# Side-chain replacements in a minibinder against a phage tail protein

The binder covered a mixed surface of strands, loops and short helices, where exposed hydrophobic side chains lay among charged ones. The target was a phage tail protein from Alphaproteobacteria, possibly a single domain of it, and the binder was a helical miniprotein of 86 residues. All structures and binding effects described here were computed, and none was measured.

Target sequence: MAQTRTLINRTGHPLAVTLVIRKGDHPTLTSGSVAVTLAAGADPQSGQDRSRQDVAYGDAVDTHLARIETQLMRDGAVLGAWTIEVVRDSGLDRALDTLAVIEFLFDGRAVVVSCVPPERQQFAFAAANPEPT

Starting binder: VDYSEDYGLSPEGYKLFVFIRVLLLRKFFSMSKKENEKFYNSDEEVNKLVKKVNKKIKKRFNGKLSISDDDLKKFIKSLLLFFIEV

The two are predicted to dock like this:
């Protein structure tokens, strides 16, 4: 069965994402890719939020990703490109197998992927975010 | 674009959240499930990580943003528990 994930762009920039599909359970071979461009935020004119998009990938055999390729853009130019390897059986591989959401963050130096539900992280930081003294 | 409201955080809290999350996920994404479980169950290793991350926070934000060791430990353990459960 193909996998469906909601990709969420929280980098602050338009983001081109390519999901590269692992061939079966093979450690290095790939079987295809799916590409999507995520807007930086919601479009207030249309009410559409193209920074969040559902993407389907794979099939009944090829159910995992081998890597996630990203290009961060500004005014049509690439600001940077980062590839996130999905090592077989790594924490990332297991998270991507389980969760319906893939969130992209930008820390000023690289694009990173989060598969942890935002609600869990929100609660931790809401409790932990006092004003500095 | 300011995402702090999506997380229920101030702009400064969001900057701290992103910094901490990036550091921790880079570490934990590279671990096997067995490695994550071993780390979660090692109070010594978790406490070492708390100290390392707080040192990096202090350096990154020139001491202007902070989180207590206890709260950071809770965040680290919550994130590790997720990786154990998957």
């Amino acid at each position: 069965m193909a996998q469906t994930r909601t990709l969420i762009n929280r980098t602050g920039h338009p983001l081109a994402v390519t999901l590269v599909i692992r061939k079966g359970d093979h450690p290095t071979l790939t079987s295809g890719s799916v590409a999507v461009t995520l807007a930086a935020g919601a479009d207030p004119q249309s009410g559409q939020d193209r920074s969040r998009q559902d993407v389907a990938y794979g099939d009944a055999v090829d159910t995992h990703l081998a890597r996630i390729e990203t290009q961060l853009m500004r005014d049509g130019a690439v600001l940077g490109a980062w590839t996130i390897e999905v090592v077989r059986d790594s924490g990332l591989d297991r998270a991507l197998d389980t969760l319906a959401v893939i969130e992209f963050l930008f820390d000023g130096r690289a694009v990173v992927v989060s598969c942890v539900p935002p609600e869990r992280q929100q609660f931790a930081f809401a409790a932990a975010n006092p004003e500095p003294t | 674009v300011d995402y702090s409201e999506d997380y229920g955080l101030s702009p400064e809290g969001y900057k701290l959240f992103v910094f901490i999350r990036v550091l921790l996920l880079r570490k934990f994404f590279s671990m096997s499930k067995k490695e994550n479980e071993k780390f979660y169950n090692s109070d010594e290793e978790v406490n070492k990580l708390v100290k390392k991350v707080n040192k990096k926070i202090k350096k990154r934000f020139n001491g202007k943003l902070s989180i207590s060791d206890d709260d950071l430990k809770k965040f680290i353990k919550s994130l590790l528990l997720f990786f154990i459960e998957v």

In the starting model, binder helix 1 lay by target R10, helix 2 crossed the strands bearing target E103 and S114, and helix 5 covered target A95, L99 and V116. Several hydrophobic binder residues surrounded target F125. Each candidate carried one replacement in the template, meaning the best binder up to that point.

1. Replacing D with T at position 6, in helix 1, left predicted affinity about the same. The aspartate had formed a salt bridge with target R10, and threonine hydrogen-bonded to that arginine instead, perhaps making up for the lost charge. The template was kept.

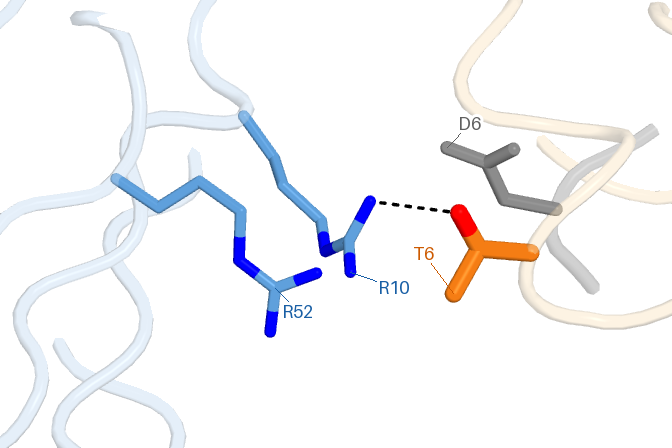
D to T at position 6, with the old side chain in gray, the new one in orange and target R10 and R52 in blue. Throughout, dashed lines are the polar contacts of just the one model drawn; only those that persist from model to model count as bonds in the text.

2. With F to I at position 17, in helix 2, predicted affinity fell. The phenylalanine had rested against target F125, whereas the isoleucine could not be placed reliably. Loss of the aromatic contact was a plausible but uncertain cause, and binder F17 stayed.

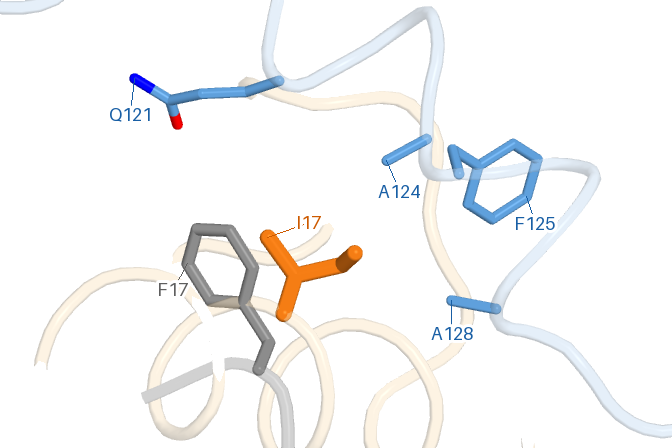
F to I at position 17, with target Q121, A124, F125 and A128.

3. L to H at position 79, in helix 5, made little difference to predicted binding. Leucine had only grazed target V116 and Q121, while histidine hydrogen-bonded to Q121. Elsewhere, binder R26 lost its salt bridge to target D107, possibly offsetting that bond. The replacement was not adopted.

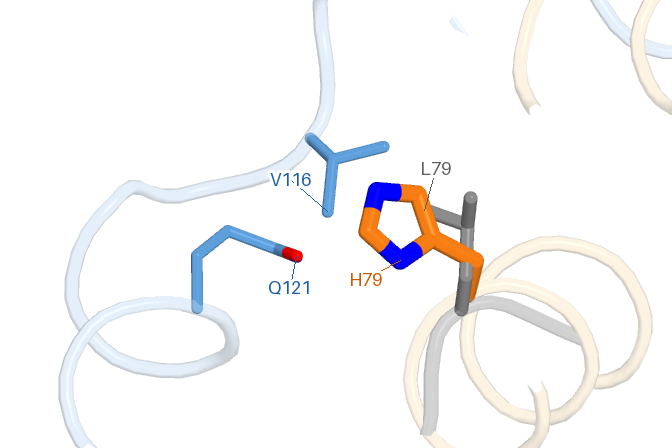
L to H at position 79, with target V116 and Q121.

4. F to Y at position 75, in helix 5, was predicted to boost binding, and this candidate became the template. Phenylalanine had touched target Q121 and F125; tyrosine kept only the F125 contact. Its hydroxyl may have suited a partly exposed site, but no new hydrogen bond appeared, and the contacts did not explain the gain.

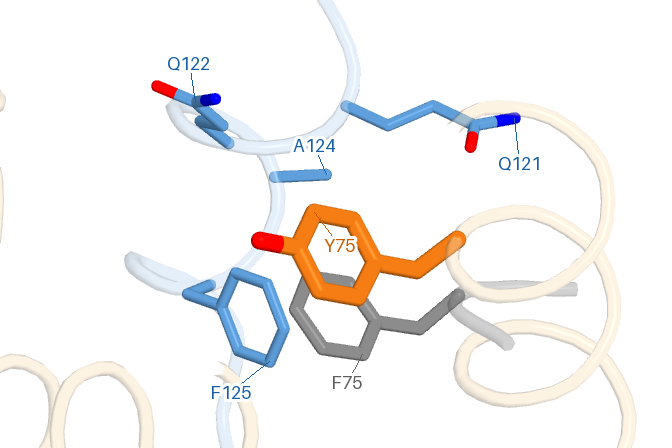
F to Y at position 75, with target Q121, Q122, A124 and F125.

5. Predicted affinity held steady after R to N at position 21, in helix 2. Arginine had hydrogen-bonded to target S114, while the shorter asparagine scarcely reached target L105 and Q121. New contacts from binder V18 and F29 may have compensated. The template retained arginine.

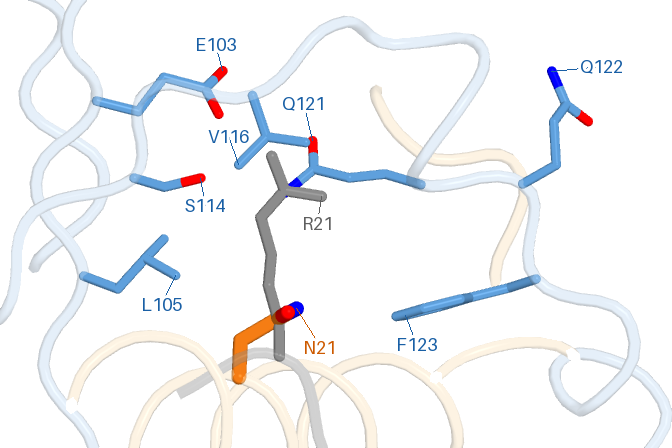
R to N at position 21, with target E103, L105, S114 and Q121.

6. L to Y at position 9, in the loop after helix 1, brought a predicted loss and was dropped. Tyrosine kept leucine's contact with target F125 and added target A126, but binder Y3 lost its hydrogen bond to the backbone of target G12. The bulky, rigid ring may have shifted the neighboring helix.

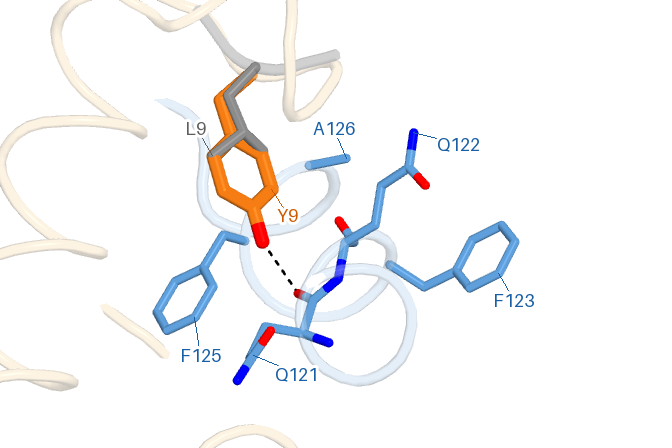
L to Y at position 9, with target F123, F125 and A126.

7. Y to W at position 75 was predicted to diminish binding. Tryptophan lay against target Q122 in place of F125, and binder I20 also lost touch with target F125, as did binder Y3 with target G12. The double ring was probably too large for this hydrophobic cluster, and tyrosine remained.

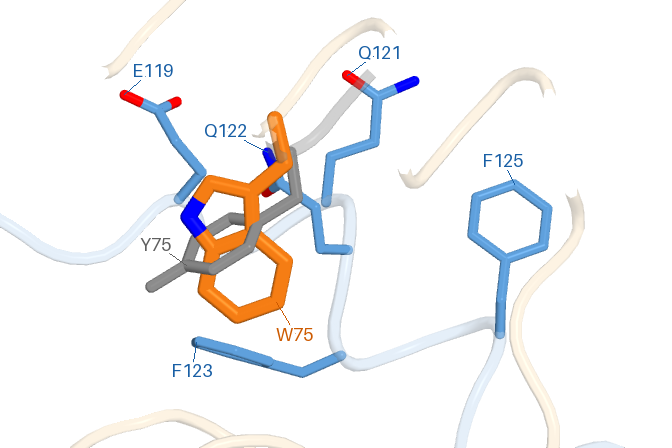
Y to W at position 75, with target Q121, Q122, F123 and F125.

8. V to S at position 1, the binder's N terminus, had no clear effect on predicted affinity. Both residues merely brushed target A40, suggesting that little depended on this side chain, although binder Y3 lost its hydrogen bond to that alanine's backbone. The template did not change.

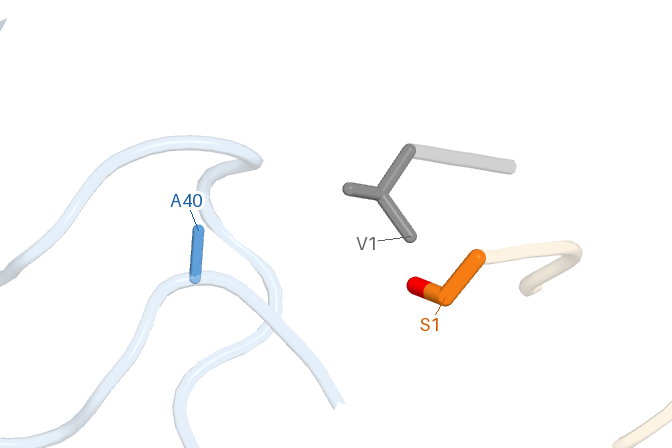
V to S at position 1, with target A40.

9. Predicted affinity fell with L to A at position 79. In this template leucine sat against target V116, whereas alanine made no lasting contact, and binder Y3 also came away from target G12. A methyl group was probably too small to fill the space, and leucine was kept.

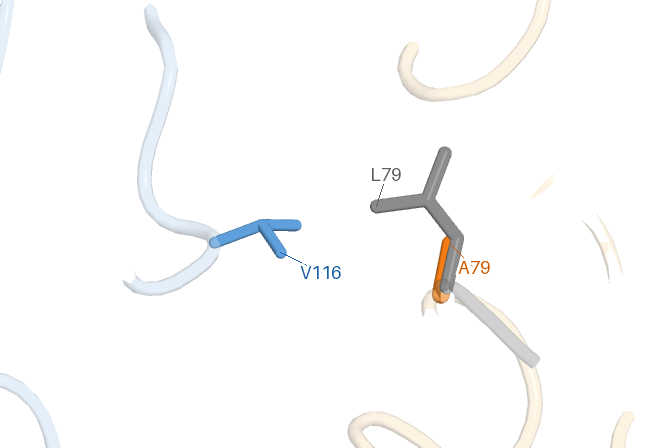
L to A at position 79, with target V116.

10. F to Y at position 83, in helix 5, gave a predicted loss. Both rings contacted target G91 and V116, and the tyrosine's backbone added a hydrogen bond to target R94. However, binder F29 lost its backbone hydrogen bond with target L92, so the extra hydroxyl may have disturbed that nearby pairing. The candidate was set aside.

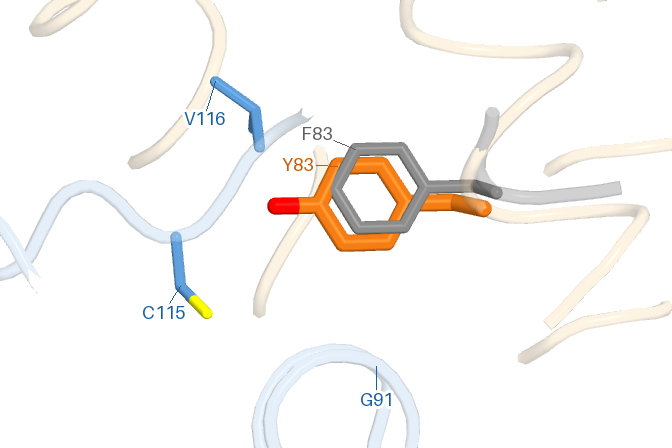
F to Y at position 83, with target G91, C115 and V116.

11. Changing L to I at position 25, in helix 2, was predicted to diminish binding. Leucine had covered target S114 and V116, but isoleucine reached only S114. Despite some new contacts elsewhere, the backbone bond between binder F29 and target L92 again disappeared. Branching close to the backbone seemed to fit this strand less well, and leucine stayed.

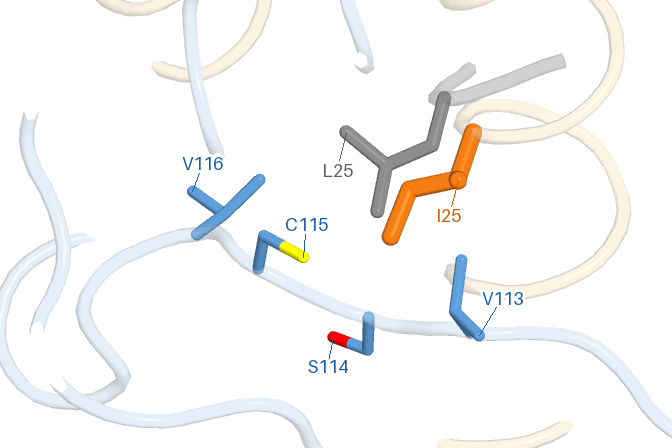
L to I at position 25, with target V113, S114, C115 and V116.

12. Y to F at position 3, in helix 1, produced neither a predicted gain nor a loss. Removing the hydroxyl removed hydrogen bonds to the backbone of target N9, G12 and A40, while the ring still lay on target R10 and G12. Those bonds may have added little, as often happens where water can substitute. The template kept tyrosine.

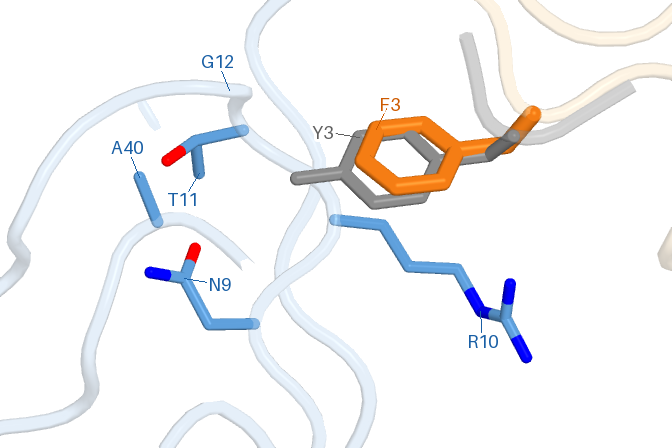
Y to F at position 3, with target N9, R10, G12 and A40.

13. After Y to I at position 7, also in helix 1, predicted affinity fell. Tyrosine had leaned on target R10 and hydrogen-bonded to both it and target E103. Isoleucine held no stable contact, and binder Y3 lost its hold on target G12. The site appeared to need tyrosine's reach, its hydroxyl or both, and the replacement was discarded.

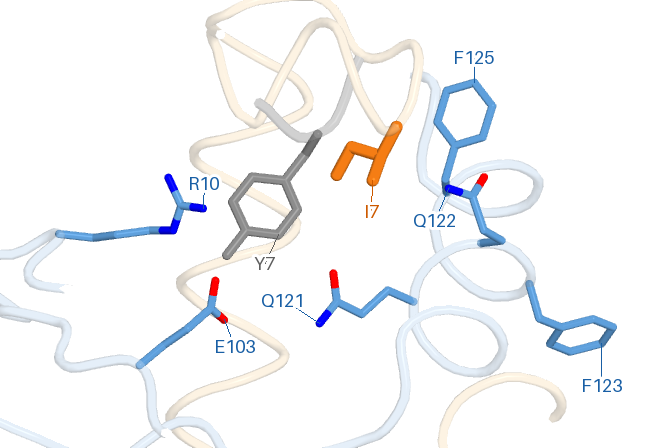
Y to I at position 7, with target R10, E103 and Q121.

14. F to N at position 29, in helix 2, brought a large predicted gain and was carried into the template. Asparagine preserved the backbone hydrogen bonds with target G91 and L92 and the packing against L92. Its side chain added a hydrogen bond to the backbone of target V113, and its backbone added one to target S90. The small amide probably satisfied a main-chain polar group as a phenyl ring could not. Binder R21 also gained a salt bridge with target E103, while binder R26 lost its own with target D107.

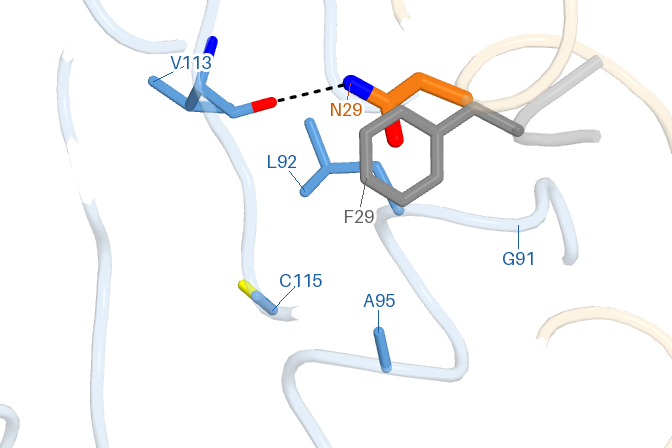
F to N at position 29, with target G91, L92, A95 and V113.

15. L to F at position 79 left predicted binding essentially level. Phenylalanine met target V116 as leucine had, while contacts elsewhere were both gained and lost. Together with the histidine and alanine results, this suggested that sufficient bulk mattered more than exact shape. Leucine remained in the template.

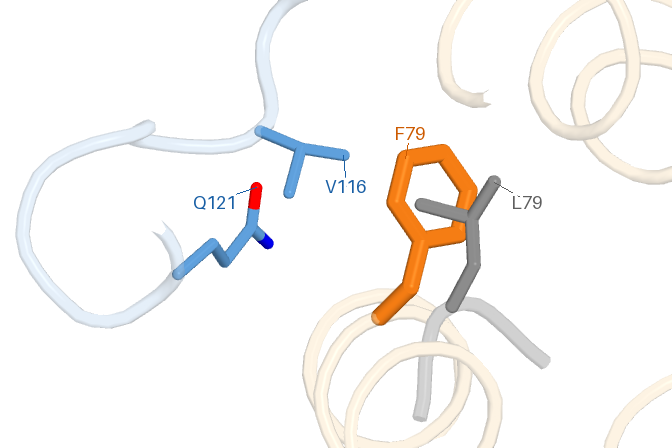
L to F at position 79, with target V116 and Q121.

16. With R to K at position 21, predicted affinity hardly moved. Lysine reproduced arginine's salt bridge with target E103, its contact with target L105 and its hydrogen bonds to target S114 and Q121. The two long, positive side chains appeared interchangeable, and arginine was retained.

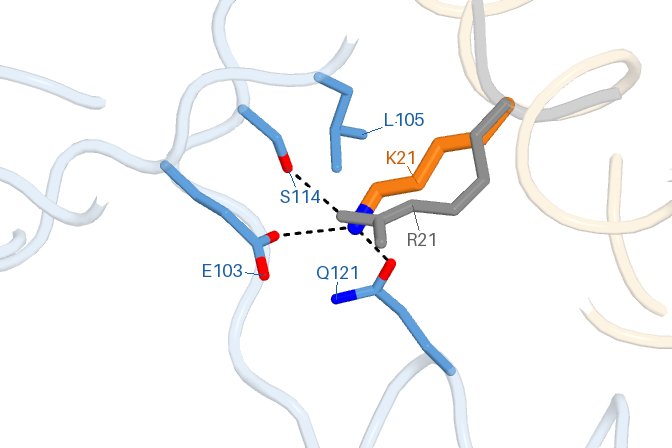
R to K at position 21, with target E103, L105, S114 and Q121.

17. Predicted affinity rose with L to M at position 9, which entered the template. Methionine touched target F125 as leucine had, and binder Y3 regained its packing and hydrogen bond with target G12. A flexible, unbranched chain may have let helix 1 settle where the stiffer tyrosine had not.

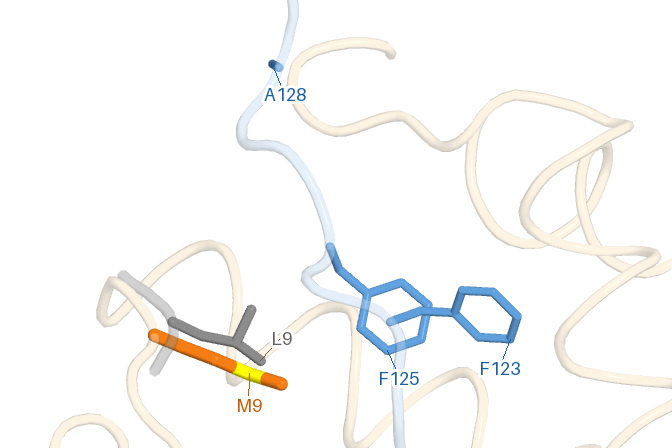
L to M at position 9, with target F123, F125 and A128.

The best design overall was candidate 17, which combined F to Y at position 75, F to N at position 29 and L to M at position 9. It showed a large predicted gain over the starting binder, and its interface was modelled with confidence.

Final binder: VDYSEDYGMSPEGYKLFVFIRVLLLRKFNSMSKKENEKFYNSDEEVNKLVKKVNKKIKKRFNGKLSISDDDLKKYIKSLLLFFIEV

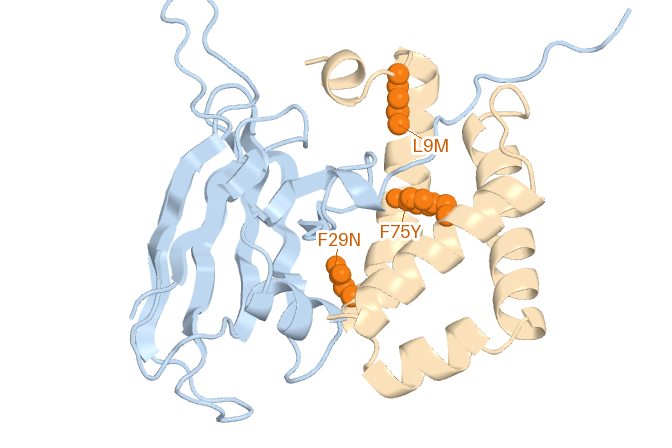
The whole final complex, with the target in pale blue, the binder in pale orange and the side chains that differ from the start as orange spheres.

At binder position 29, the predictions strongly favored a small amide able to hydrogen-bond to the backbone of target V113 while the main chain stayed paired with target G91 and L92. Around target F125, they favored a closely fitted cluster of binder side chains: flexible M9 and aromatic F17 and Y75. They also favored binder Y7 reaching target E103, binder L25 on the strand at target S114, and a residue of about leucine's size or larger at position 79. Binder F82 covered the hydrophobic patch at target A95, L99 and V116, but was never varied.

Binder positions 1, 3, 6 and 21 tolerated the replacements tried, even when hydrogen bonds or a salt bridge were lost. The choices to avoid, judging by predicted binding, were oversized rings near target F125 (tyrosine at position 9, tryptophan at 75), isoleucine at 7, 17 or 25, alanine at 79 and an added hydroxyl on binder F83.